# Designing a minibinder against a halobacterial Mrr domain protein

The target is a restriction endonuclease type IV Mrr domain-containing protein from Halobacteria, possibly just one domain of it.

Target sequence: MATAARGRWPRHDSVFRLRPKPPHMRHPADRIAALPDAEFAAFVERLGDVWPEYGATASPVTPDGTVELSLARERPGEEPDRALVRVSRSETTVEAVDDFAVLAAERGLEFAVLATVDEVSSDAAARARAAPVELYDGVGLVALARDADVELPDADVDADSEPES

Starting minibinder: MSLEELRRELDALGREVRALLREKRRERRRGEGRRRGRSRVRVSREQLRRIRRAARAYARAAETSDDPIAIRRLGVKVKTLLFLIYLVNQ

Structure prediction before any mutation:
Amino acid sequence: MATAARGRWPRHDSVFRLRPKPPHMRHPADRIAALPDAEFAAFVERLGDVWPEYGATASPVTPDGTVELSLARERPGEEPDRALVRVSRSETTVEAVDDFAVLAAERGLEFAVLATVDEVSSDAAARARAAPVELYDGVGLVALARDADVELPDADVDADSEPES
Amino acid sequence: MSLEELRRELDALGREVRALLREKRRERRRGEGRRRGRSRVRVSREQLRRIRRAARAYARAAETSDDPIAIRRLGVKVKTLLFLIYLVNQ
Repeated sequence: MATAARGRWPRHDSVFRLRPKPPHMRHPADRIAALPDAEFAAFVERLGDVWPEYGATASPVTPDGTVELSLARERPGEEPDRALVRVSRSETTVEAVDDFAVLAAERGLEFAVLATVDEVSSDAAARARAAPVELYDGVGLVALARDADVELPDADVDADSEPES
Repeated sequence: MSLEELRRELDALGREVRALLREKRRERRRGEGRRRGRSRVRVSREQLRRIRRAARAYARAAETSDDPIAIRRLGVKVKTLLFLIYLVNQ
């Protein structure tokens, strides 16, 4: 009399659609790019946790969508160690890499990071390898954030399903 | 040369070459009419010898050290110094 036990568990429609197939999956970097300016600046400020030995101060968002972290670490009896991290929501050009490299070298920064939510061209990547700049594309930026347990913006499903939020 | 001695030498060389770059900028501002002439600011032969010695010391340390964080930070200093030399020579 215990018949059809396997057949008595009908599929839940909600279970088969537990993860709706969004028409356009949004990468975590795209969610960062879509943040309002104040939330983007707050995200970049939290990204300072990647370098916990440094005190970090975030700039306002520039007109071109960039936030800069100024990093400083005191050294007893010596000048402080300084570093810069720039996170951009716009394309990173070879010229942007060159300009940042010059600035980093002239200031004697301990390191300089240039990150973007976007992809980077092979030319920009090649230029950064020859310069004192660490260059991160959107995938690399997300990896940096995850390494330091920095919270990423809400999951794709929520962003896709609620355009007015 | 110890890693700390190498760090100090790279930092000292960095300060020296940055000072040259600042002097080159001042020269250009005063002497803009010297369009065809080359800058008189240059990295000295003695500085170049110290830089090459430091770069070789870094390369040896990178092969033998078990402190990859320290080696990475020294590597950034070497790369920065080479980039500064490039800027001074332009």

All structures and shifts in binding described here come from computation, not experiment.

## R7E and K79N

The binder's Arg7 forms a salt bridge with target Glu78, while its Lys79 hydrogen-bonds to the backbone of target Arg129 and Ala131 and packs against Ala131 and Pro132. With both replaced, predicted affinity decreases sharply. Glu7 sits near the like-charged target Glu110, and Asn79, probably too short, makes no lasting contact. Either could be responsible.

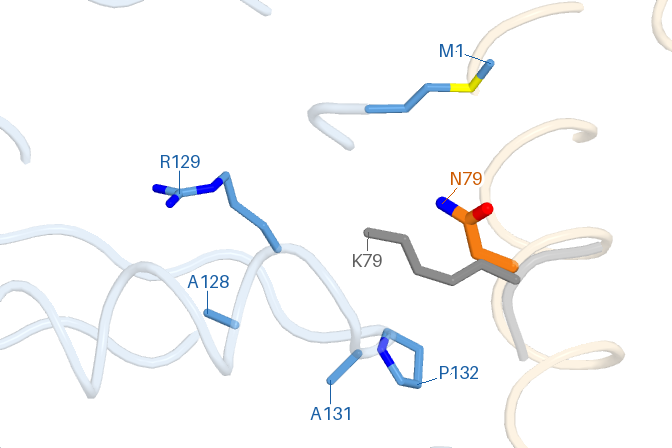
K79N near target Arg129, Ala131 and Pro132, with the old side chain gray, the new one orange and target residues blue. Throughout, dashed lines are the polar contacts of just the one model drawn; the text counts only contacts that most of the models share.

## R18H and L87Q

Arg18, on the binder's first helix, lies against target Glu106 and Gly108; Leu87, on its third, rests on target Val102. Predicted affinity falls steeply, and the variant cannot be placed reliably on the target. Histidine's shorter reach or glutamine's polarity beside a valine might explain this.

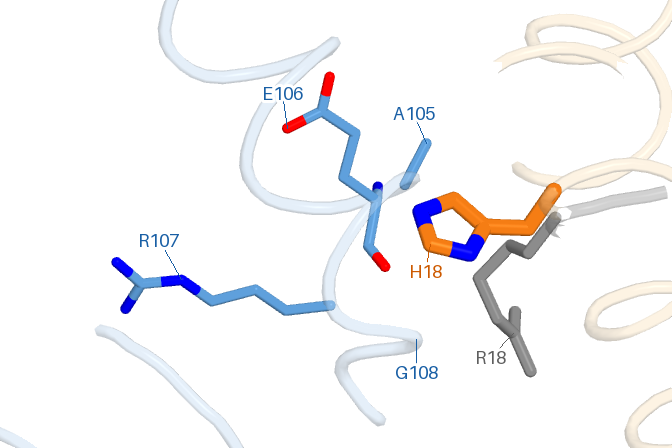
R18H beside target residues Ala105 to Gly108.

## R18K and L21E

This variant pairs lysine at binder position 18 with a change at Leu21, which only grazes target Glu106. Again there is a large decrease in predicted affinity, with no dependable binding mode. A new carboxylate near Glu106 could be repulsive, though its effect is not isolated.

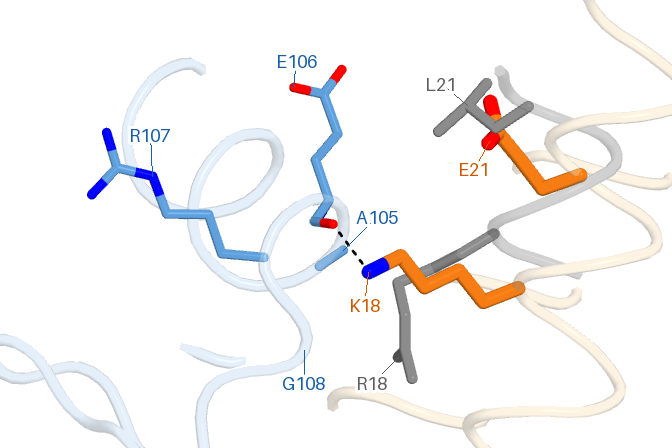
R18K and L21E with target residues Ala105 to Gly108.

## R18K and R72E

The same lysine now accompanies a charge reversal at binder Arg72, the salt-bridge partner of target Glu134. Predicted affinity drops a long way. Lys18 still packs on target Glu106 and hydrogen-bonds to its backbone, but Glu72 finds no steady partner. Binder Arg73 trades target Glu53 for Glu110, Arg7 loses its bridge, and Phe83 leaves target Ala105. The reversal is a plausible, unproven cause.

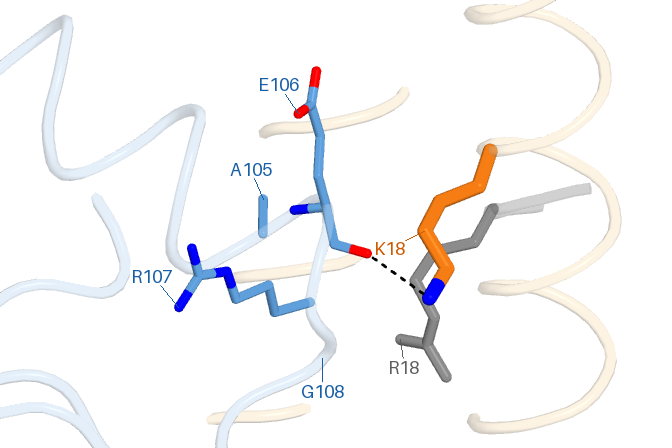
R18K next to target Ala105, Glu106, Arg107 and Gly108.

## R25Y

Binder Arg25 forms a salt bridge with target Glu106. Tyrosine leaves predicted affinity essentially unchanged, and the starting design remains the current lead. Tyr25 packs against Glu106 and hydrogen-bonds to it, which apparently substitutes for the charge pair. The bridge from binder Arg73 to target Glu53 disappears without evident cost.

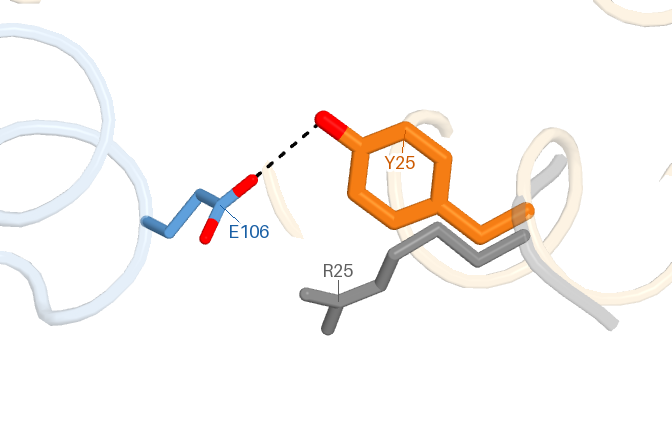
R25Y and target Glu106.

## K77Y

Binder Lys77, in the third helix, pairs with target Glu110. Here tyrosine decreases predicted affinity. It too packs against its glutamate and hydrogen-bonds to it, so the positive charge seems to matter more at this position than at 25.

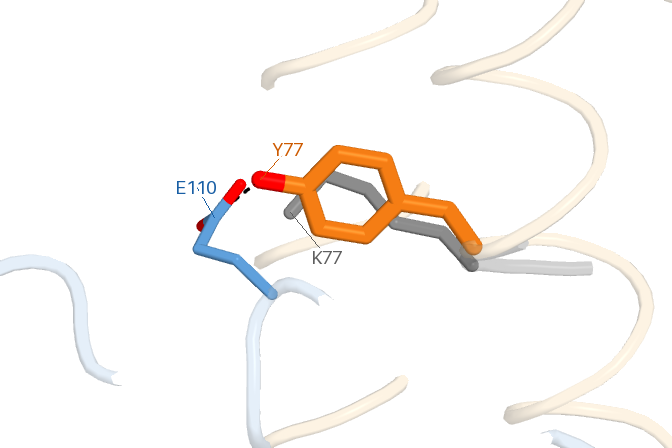
K77Y alongside target Glu110.

## R25L and L87A

These changes remove the binder's Arg25 bridge to target Glu106 and shorten Leu87, its contact with target Val102. Predicted affinity is much lower, and no trustworthy arrangement of the complex emerges. Leucine cannot hydrogen-bond through its side chain as tyrosine does, and alanine may not reach the valine; both could contribute.

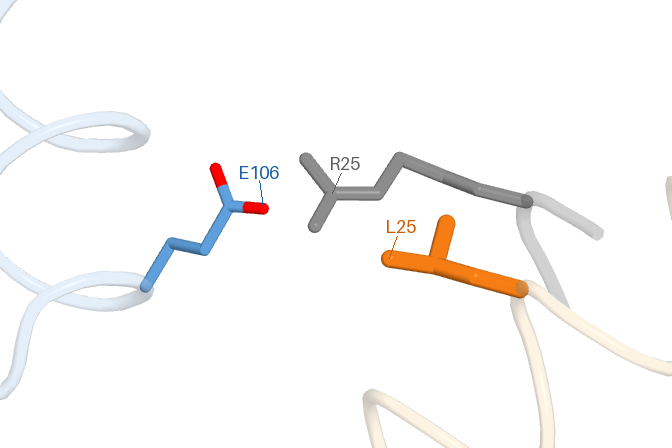
R25L near target Glu106.

## R73E and L84M

Binder Arg73 bridges to target Glu53 and lies near the target's own Arg73, while binder Leu84 packs on target Ala105. The pair decreases predicted affinity. Met84 keeps the alanine contact. Glu73 gains a bridge to the target arginine but faces the like-charged Glu53, and binder Arg72 loses target Glu134. The charge swap looks the likelier cause.

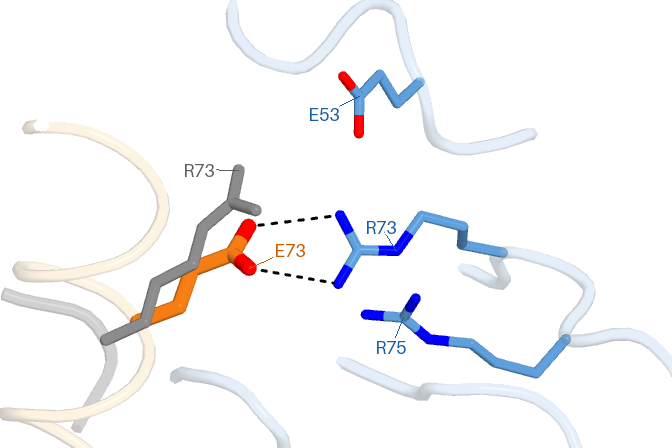
R73E among target Glu53, Arg73 and Arg75.

## R73E and L87Q

The same reversal is combined with glutamine in place of binder Leu87, which sits on target Val102. The decrease in predicted affinity is large, and the binder's placement becomes uncertain. Because R73E retains a defined placement when paired with L84M, suspicion falls on the loss of Leu87.

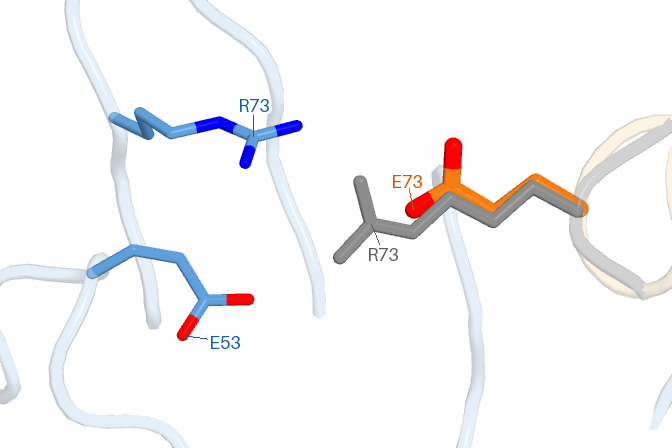
R73E with target Glu53 and Arg73, the variant superimposed on the current lead's pose.

## K79H and F83L

Binder Lys79 hydrogen-bonds to the backbone of target Arg129 and Ala131, and binder Phe83 covers target Ala101, Val102, Ala105, Ala131 and Pro132. Predicted affinity decreases for this variant. His79 packs on Ala130 and Pro132 but makes neither hydrogen bond, while Leu83 keeps Ala101, Ala105 and Pro132. As with Asn79, the missing backbone bonds may be the problem.

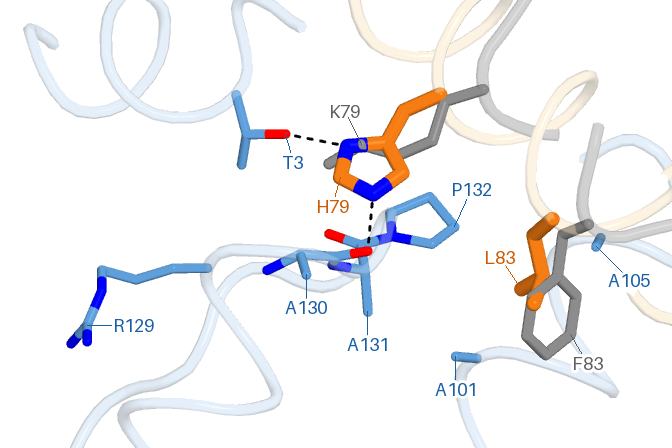
K79H and F83L with target Ala101, Ala105 and Arg129 to Pro132.

## L13I

Leu13, in the binder's first helix, has no persistent contact with the target. Predicted affinity holds about level, and the change is not kept. Isoleucine makes no contact either, as suits a conservative swap away from the interface.

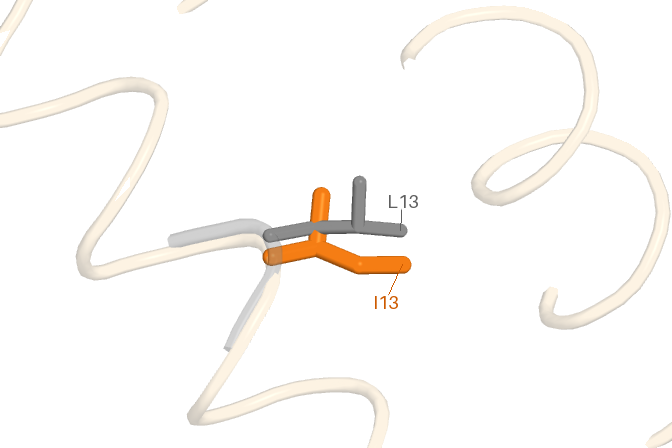
L13I, with no target residue close enough to draw.

## A12S and L81V

Neither Ala12 in the binder's first helix nor Leu81 in its third touches the target consistently. Predicted affinity increases, and this variant becomes the current lead. The new side chains make no steady contact either, but binder Arg18 gains a hydrogen bond to the backbone of target Ala105. The helices may settle differently, though the contacts do not reveal which change helps or how.

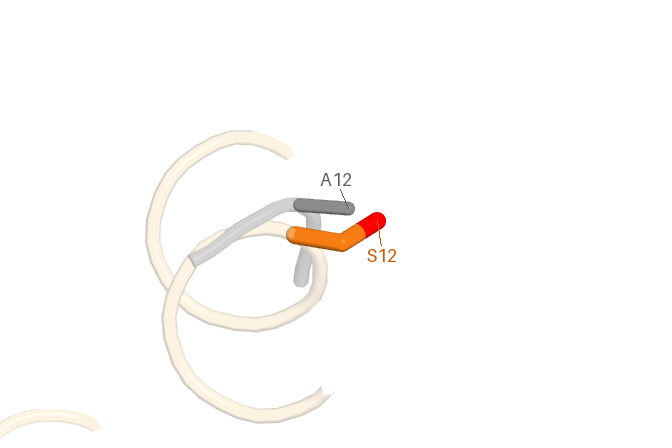
A12S, with no target residue within drawing range.

## F83V

In the current lead, binder Phe83 packs against target Ala101, Val102, Ala131 and Pro132. Valine increases predicted affinity and is carried forward. Val83 touches only Ala105 and Pro132, but binder Val76 now reaches Pro132 and Lys79 packs on Ala130, while giving up its hydrogen bond to Ala131. The Glu53 bridge is also lost.

A smaller side chain may let the helix seat better. That casts more suspicion on His79 in the earlier pair, although leucine was never tested alone.

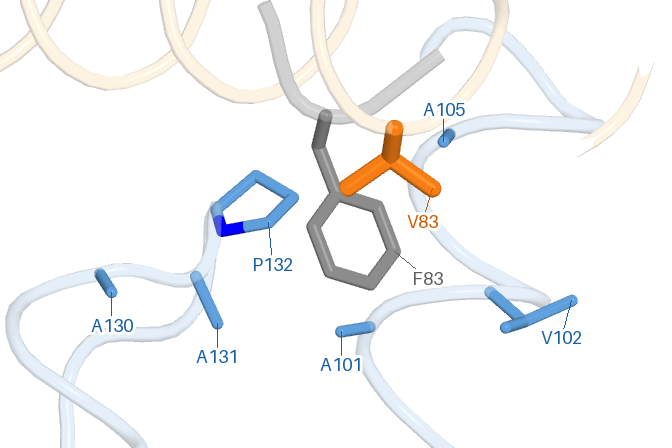
F83V amid target Ala101, Val102, Ala105 and Ala130 to Pro132.

## I85V

Binder Ile85, in the third helix, makes no stable contact with the target. Trimming it to valine makes little difference to predicted affinity, so the current lead stands. Val85 likewise stays off the interface.

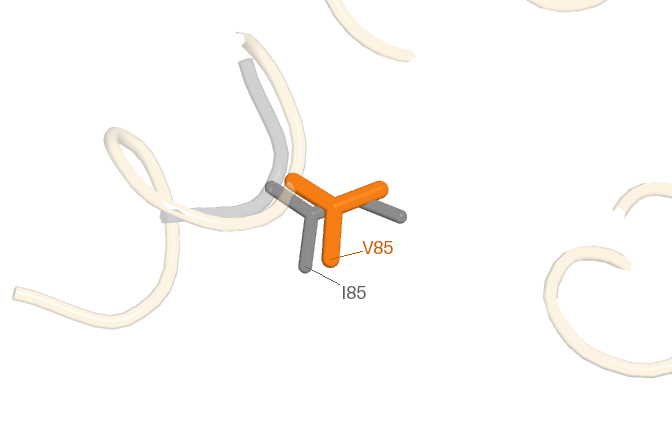
I85V, with no target residue near enough to show.

## D11N and V76F

Binder Asp11 lies near the like-charged target Glu110, and binder Val76 packs on target Pro132. Together the changes increase predicted affinity, and both are kept. Asn11 only brushes Glu110, while Phe76 spreads across target Glu110, Phe111, Ala112 and Pro132. Binder Arg73 also gains a bridge to target Glu134. Less repulsion and broader packing are both plausible reasons, and this variant cannot separate them.

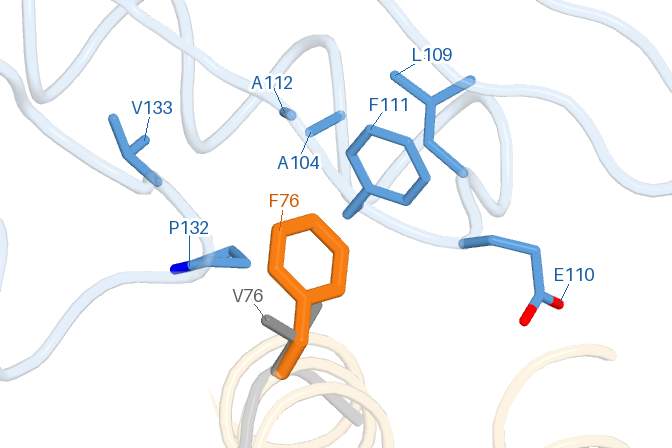
V76F against target Glu110, Phe111, Ala112 and Pro132.

## The resulting design

The best design carries D11N, A12S, V76F, L81V and F83V. Its predicted affinity is far above that of the start, and its interface is modelled with confidence.

Final sequence: MSLEELRRELNSLGREVRALLREKRRERRRGEGRRRGRSRVRVSREQLRRIRRAARAYARAAETSDDPIAIRRLGFKVKTVLVLIYLVNQ

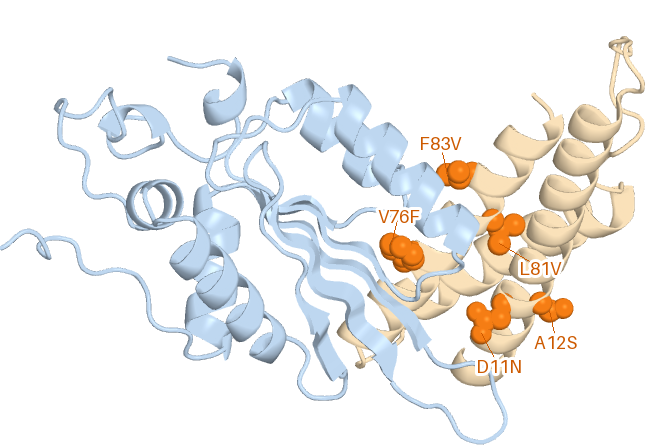
The final complex, with the target pale blue, the binder pale orange and the changed side chains as orange spheres.

## What this target wants

The predictions favor a third helix that lays nonpolar side chains on the target's Val102, Ala105 and Pro132. Binder Thr80, Val83 and Leu84 meet Ala105, and Leu87 meets Val102. Size depends on position: valine outperforms phenylalanine at 83, while a ring at 76 fits beside the target's Phe111 and Ala112. Leucine looks worth keeping at 87, since every variant replacing it fares much worse, though each has a second change.

Around this patch, the models favor long, basic binder side chains: Arg7 and Arg8 for target Glu78, Lys77 for Glu110, and Arg72 and Arg73 for Glu134. Arg18 and Lys79 reach the target backbone at Ala105 and Arg129, respectively. Position 25, facing Glu106, accepts arginine or a hydrogen-bonding tyrosine.

The predictions argue against tyrosine at 77. Less firmly, because these changes come in pairs, they disfavor shorter side chains at 18 and 79, and acidic residues at 7, 11, 21, 72 and 73, near the target's glutamates.